Interviewer: The target is a CheW domain protein from Desulfurispirillum indicum: MSQQEHVAVKGSDVEIIEFQLFHRTSGGGRNPVHYGIDVSHVREIIKVPETTQYPNSHPSVLGIFNLREHIIPLVDLASWLRAETNAPLSEKRVIVTQFGEHFHGFLVDSVNRIYQIENTKMESCRDFQQHNERDCVQSVVRMDGRLILMLDFRAIIGSIESGLEVHEPAALGA

The starting binder is a nanobody, numbered sequentially along its chain: QVQLVESGGGLVQPGRSLRLSCAASGYNFSLASMAWYRQAPGKQRELVASIYLSRRKNYADSVKGRFTISRDNGKNTVYLQMNSLKPEDTAVYYCNVNDDDYWGQGTQVTVSS

Where does it sit?

Designer: Against the target strand carrying R43, E44 and I45, with target S40, R68, Q98 and I114 around it. The binder's CDR2 loop pairs with that strand, backbone to backbone. All structures and binding outcomes here are computed predictions, with no assay behind them. Each variant is compared with the parent, the best design so far.

Interviewer: Take R55G/K57T, in CDR2. R55 forms a salt bridge with target E15, and K57 grazes target Q3 and Q4.

Designer: It is predicted to bind more weakly, and the model cannot place it reliably. Losing two positive charges or loosening the loop with glycine could be responsible.

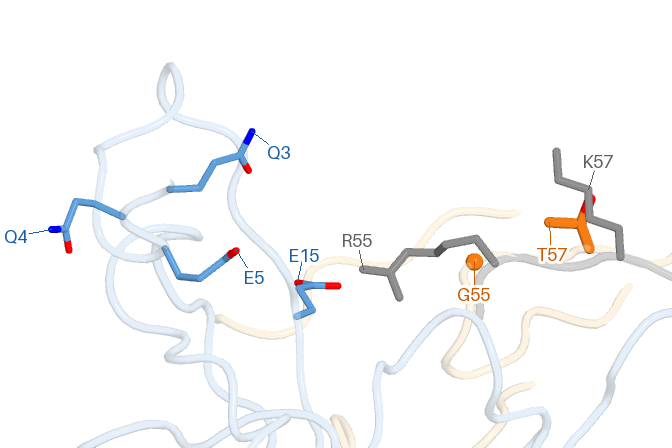
R55G/K57T near target Q3, Q4 and E15, with old side chains gray, new ones orange and target residues blue. Each close-up shows one of several predicted models, with close polar atoms joined by dashes; the text follows the consensus of the predictions, so the two can differ.

Interviewer: What about N28D/S54N? N28 in CDR1 has no lasting contact. S54 in CDR2 rests on target S40 and makes a backbone hydrogen bond with target V42.

Designer: This variant is predicted to bind much more tightly and becomes the parent. N54 keeps those contacts, packs on target V42 and hydrogen-bonds to target Q98, probably thanks to its longer reach. The pose shifts: binder L31 gains target I17 and R113, while the S33 bond to target R43's backbone and the R55 salt bridge go. D28 makes no lasting contact, though its contribution cannot be separated.

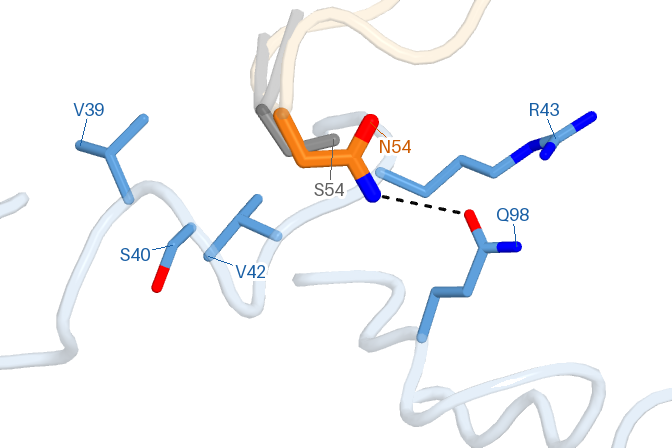
S54N among target S40, V42 and Q98.

Interviewer: And S30N/L53F? S30 in CDR1 brushes target I114. L53 in CDR2 lies against target V42 and I45, bonding backbone to backbone with target R43.

Designer: It is expected to bind far more weakly, with no trustworthy pose. A rigid ring may not fit where leucine does, which could disturb the backbone pairing.

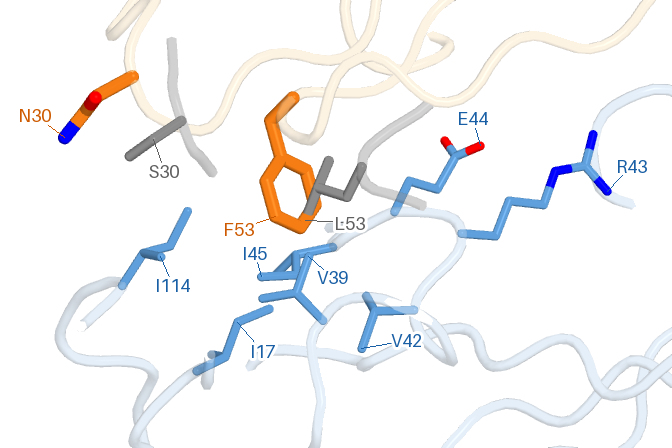
S30N/L53F with target V42, R43, I45 and I114.

Interviewer: L53Y/D99Y changes the same leucine along with D99 in CDR3, which forms a salt bridge with target R68.

Designer: The prediction is much weaker binding and an uncertain placement. Crowding at 53 and loss of the charge pair are both plausible causes.

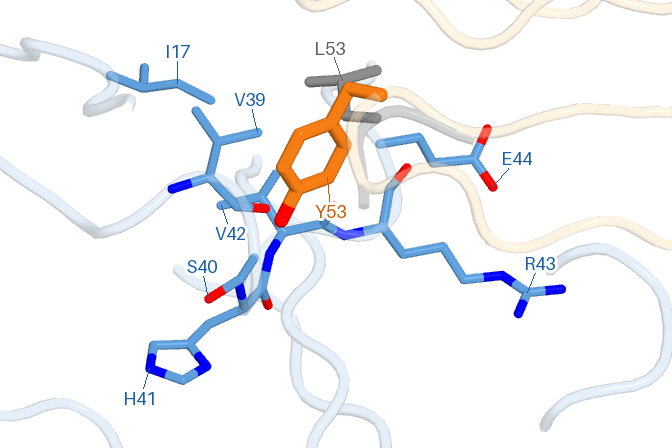
L53Y laid onto the parent's pose, near target V42, R43 and E44.

Interviewer: How does L31V/S33H fare, in CDR1? L31 contacts target I17, V111, R113 and I114, and S33 hydrogen-bonds to target E44.

Designer: It is predicted to bind about as tightly, so the parent stays. The shorter V31 loses steady contact, but H33 meets target R68, binder N73 reaches target I114, and the R55 salt bridge returns. Those gains may offset the loss.

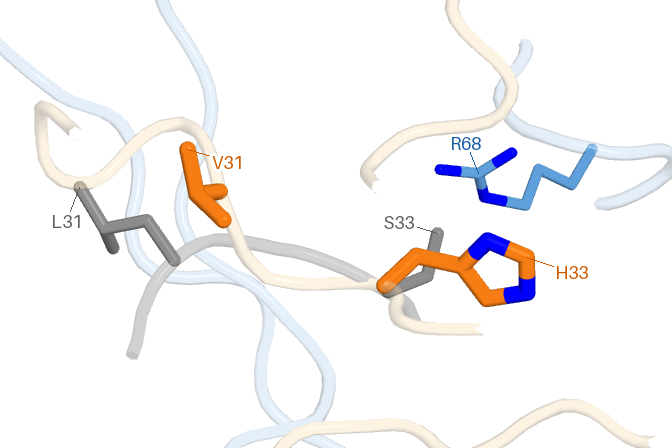
L31V/S33H with target R68, the parent laid onto the new pose.

Interviewer: L31K/L53F changes both leucines, one on the target's I17 and I114 patch, the other on its V42 and I45.

Designer: The model has it binding far more weakly and finds no dependable pose. Lysine brings charge to a largely hydrophobic patch near target R113, and phenylalanine may again be too bulky.

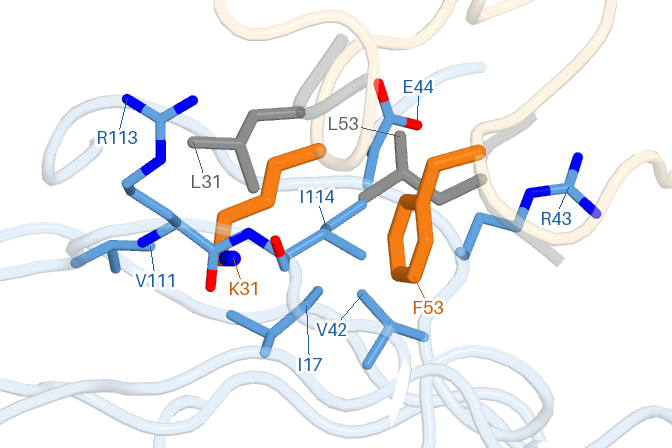
L31K/L53F laid onto the parent's pose, with target I17, V42, R113 and I114.

Interviewer: What of N54S/D99N? N54 bonds to target Q98, and D99 pairs with target R68.

Designer: It is predicted to bind more weakly. S54 keeps its bonding to target V42 but misses Q98, and neutral N99 rests on target L67 instead. Binder R55 and R56 gain polar contacts, apparently too little to compensate.

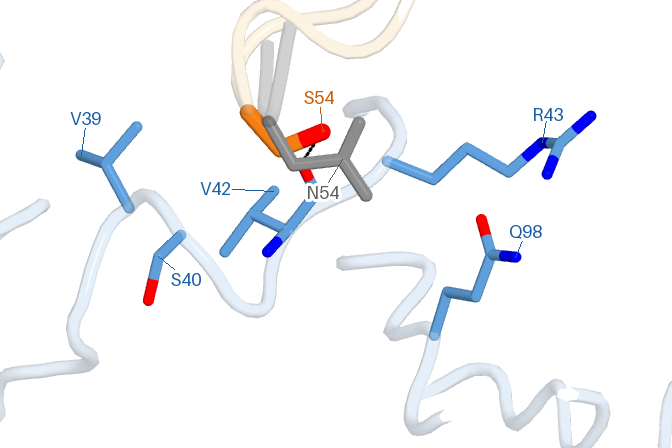
N54S beside target S40, V42 and Q98.

Interviewer: Consider L31I/R56P. L31 sits on its hydrophobic patch, while R56 in CDR2 lies against target Q98 and forms a salt bridge with target E101.

Designer: Predicted binding is much weaker, without a reliable pose. Proline removes the charge and constrains the backbone, so it may distort CDR2, though isoleucine's different branching could also matter.

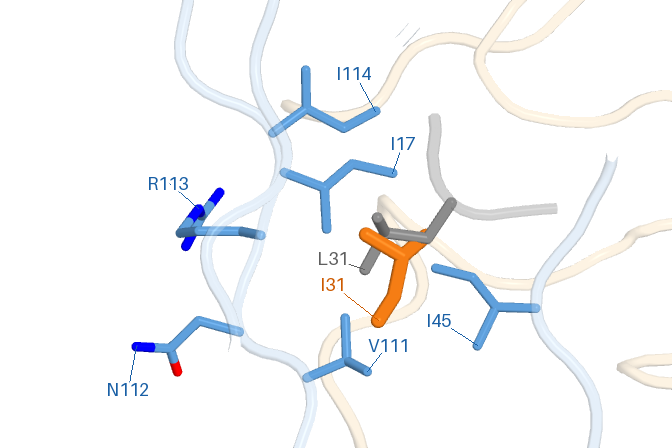
L31I with target I17, V111, R113 and I114.

Interviewer: And S33H/N54S, where the parent's residues hydrogen-bond to target E44 and Q98 respectively?

Designer: That is expected to bind far more weakly, and its placement is unresolved. Histidine was tolerated alongside V31, so suspicion falls on losing N54, or on the combination.

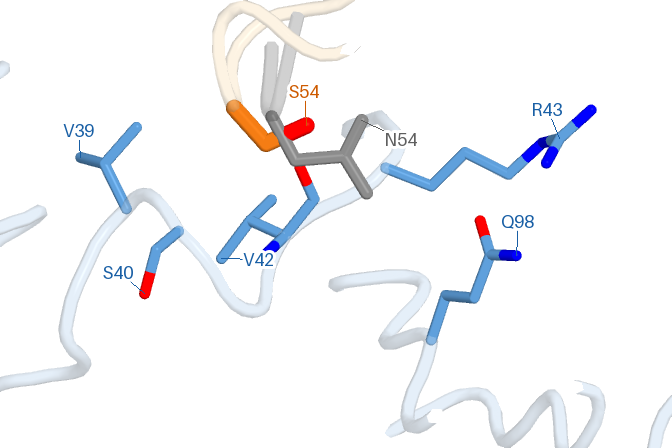
N54S near target V39, S40, V42 and Q98.

Interviewer: S33H/L53D changes that serine and the leucine against target V42 and I45.

Designer: It is modelled as binding much more weakly, with no convincing pose. Burying aspartate against hydrophobic side chains is likely to be costly.

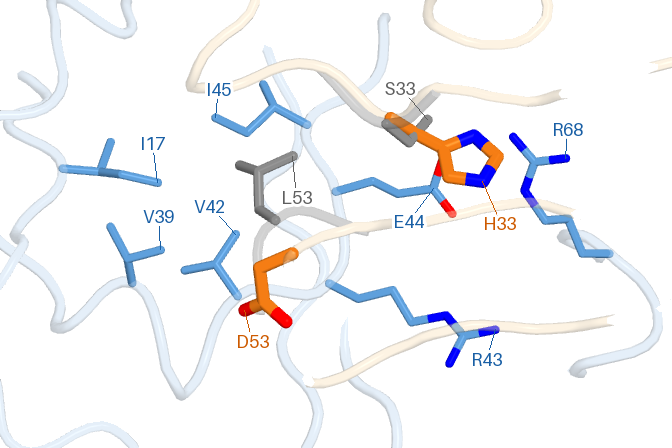
S33H/L53D laid onto the parent's pose, with target V42, E44, I45 and R68.

Interviewer: What happens with S30D/Y52E? S30 skims target I114. Y52 in CDR2 hydrogen-bonds to target R43 and lies against R43, E44 and R68.

Designer: Far weaker binding is predicted, and the model settles on no pose. Glutamate could pair with arginine, but it lacks the ring's broad surface and may repel target E44.

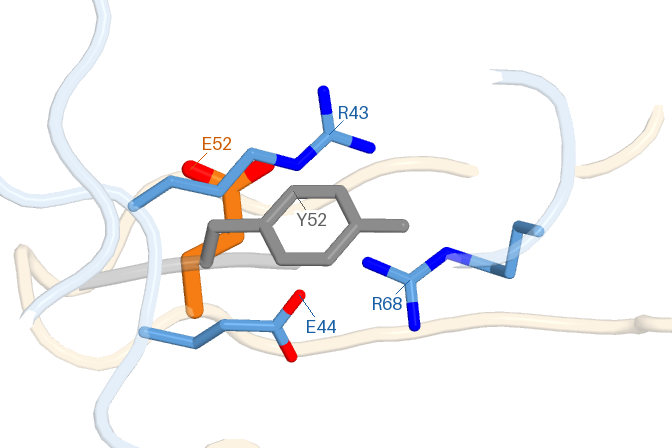
Y52E beside target R43, E44 and R68.

Interviewer: How about N58D/N98M? N58 in CDR2 has no stable contact, and N98 in CDR3 only brushes target I45 and R68.

Designer: It is predicted to bind more tightly and becomes the parent. D58 forms a salt bridge with target R43, and M98 lies against target R68. Both plausibly help, one through charge and the other through a flexible nonpolar chain. Binder S33 regains target R43's backbone and R55 regains target E15, although binder D99 now sits near the like-charged target E44.

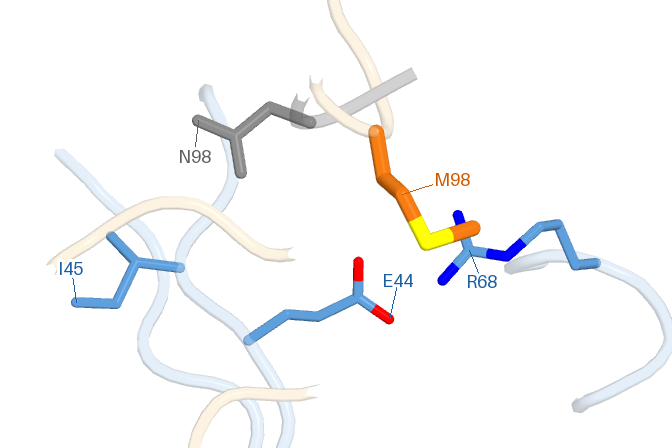
N98M with target E44, I45 and R68.

Interviewer: Take S33M/Y52L. S33 now bonds to target R43's backbone, while Y52 bonds to R43 and covers it and target E44.

Designer: The variant is expected to bind much more weakly. M33 reaches target E44 and R68, but L52 keeps only packing on target R43. Binder L31 and L53 lose contacts, and binder R56 nears the positive target R43. The pair seems to unseat the loops.

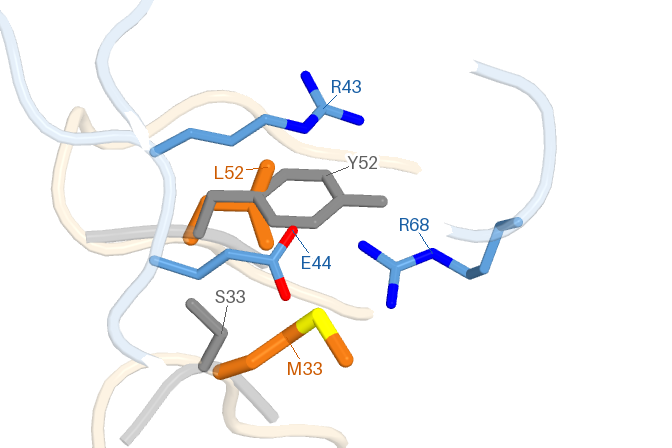
S33M/Y52L with target R43, E44 and R68.

Interviewer: And D28E/S33H? D28 grazes target N112 and R113, and S33 has that same backbone bond.

Designer: It is predicted to bind far more weakly. E28 touches target R113 and H33 hydrogen-bonds to target E44, yet binder L53 loses packing on target R43, and M98 on target R68. Added bulk may displace those neighbours, though the contacts hardly explain so large a drop.

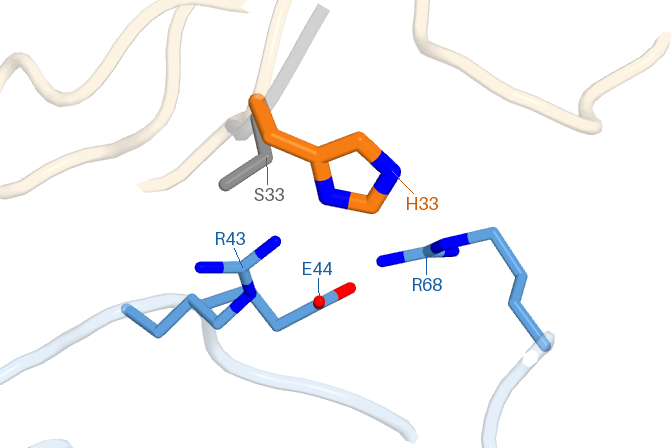
S33H near target R43, E44 and R68.

Interviewer: S33T/Y52Q changes two residues that both hydrogen-bond to target R43.

Designer: Again, much weaker binding is predicted. Both bonds go, with T33 skimming target E44 and Q52 merely resting on target R43. Binder L53 loses its backbone bond, and R56 approaches target R43's charge. Weakened strand pairing is a likely cause.

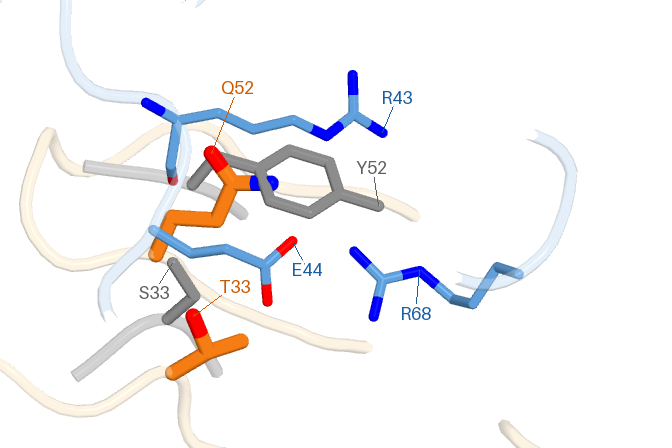
S33T/Y52Q beside target R43, E44 and R68.

Interviewer: What about S30A/S33A? S30 lightly touches target I114, and S33 bonds to target R43's backbone.

Designer: This one is predicted to bind more tightly and becomes the parent. A30 still only brushes target I114, while A33 packs on target E44. Binder L31 loses target R113, and the R55 salt bridge goes. The contacts leave the gain unclear, though a methyl group may fit at 33 without burying a hydroxyl.

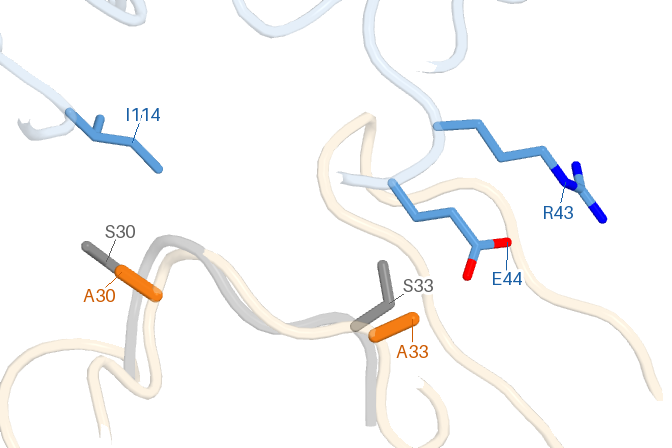
S30A/S33A with target R43, E44 and I114.

Interviewer: And Y52W/D58E? Y52 bonds to target R43 and covers it and E44, while D58 forms a salt bridge with R43.

Designer: It is expected to bind more weakly. E58 keeps the bridge, and W52 extends to target R68 but loses the hydrogen bond. Binder A30 gains packing on target I114, and R55 regains its bridge. Tyrosine's hydroxyl may be worth more than extra surface, or the longer acid may fit less well.

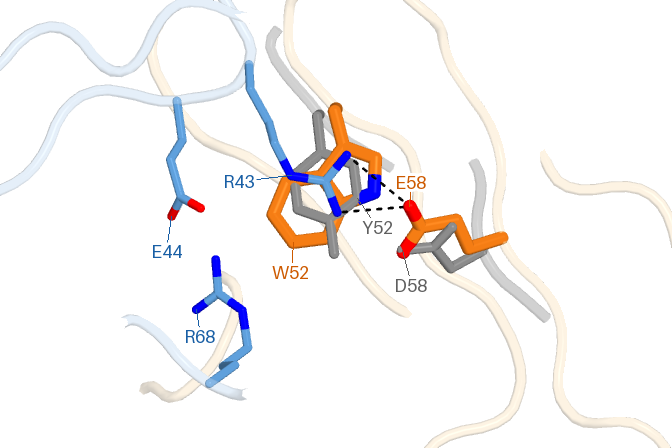
Y52W/D58E with target R43, E44 and R68.

Interviewer: Which design is best overall?

Designer: The one carrying N28D/S30A/S33A/S54N/N58D/N98M, predicted to bind far more tightly than the start, with a confidently modelled interface: QVQLVESGGGLVQPGRSLRLSCAASGYDFALAAMAWYRQAPGKQRELVASIYLNRRKDYADSVKGRFTISRDNGKNTVYLQMNSLKPEDTAVYYCNVMDDDYWGQGTQVTVSS

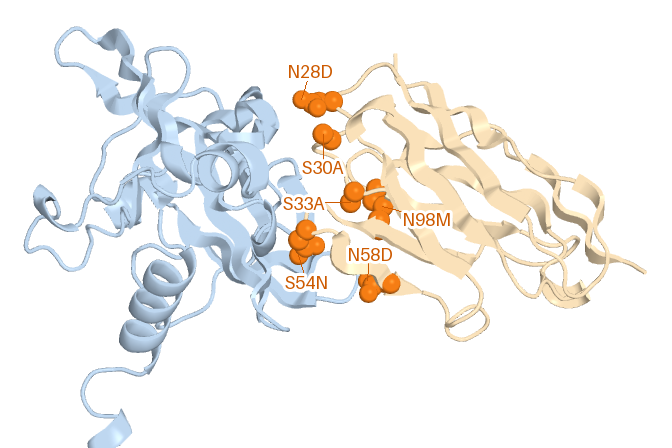
The final complex, with the target pale blue, the binder pale orange and changed side chains as orange spheres.

Interviewer: So what does this target want from a binder?

Designer: The predictions favor CDR2 paired with the target's backbone at V42 and R43. On the binder, that goes with leucine at 53 against target V42 and I45, and asparagine at 54 reaching target Q98, which binder R56 also touches. Target R43 is well served by tyrosine at 52 and aspartate at 58. Around that core, they favor leucine at 31 on the target's hydrophobic patch, small alanine at 33 against target E44, and methionine at 98 against target R68.

They disfavor rings or charge at 53, replacing Y52, proline at 56, lysine at 31 and, usually, bulk at 33. Because every change came paired with another, these preferences for individual positions remain inferences.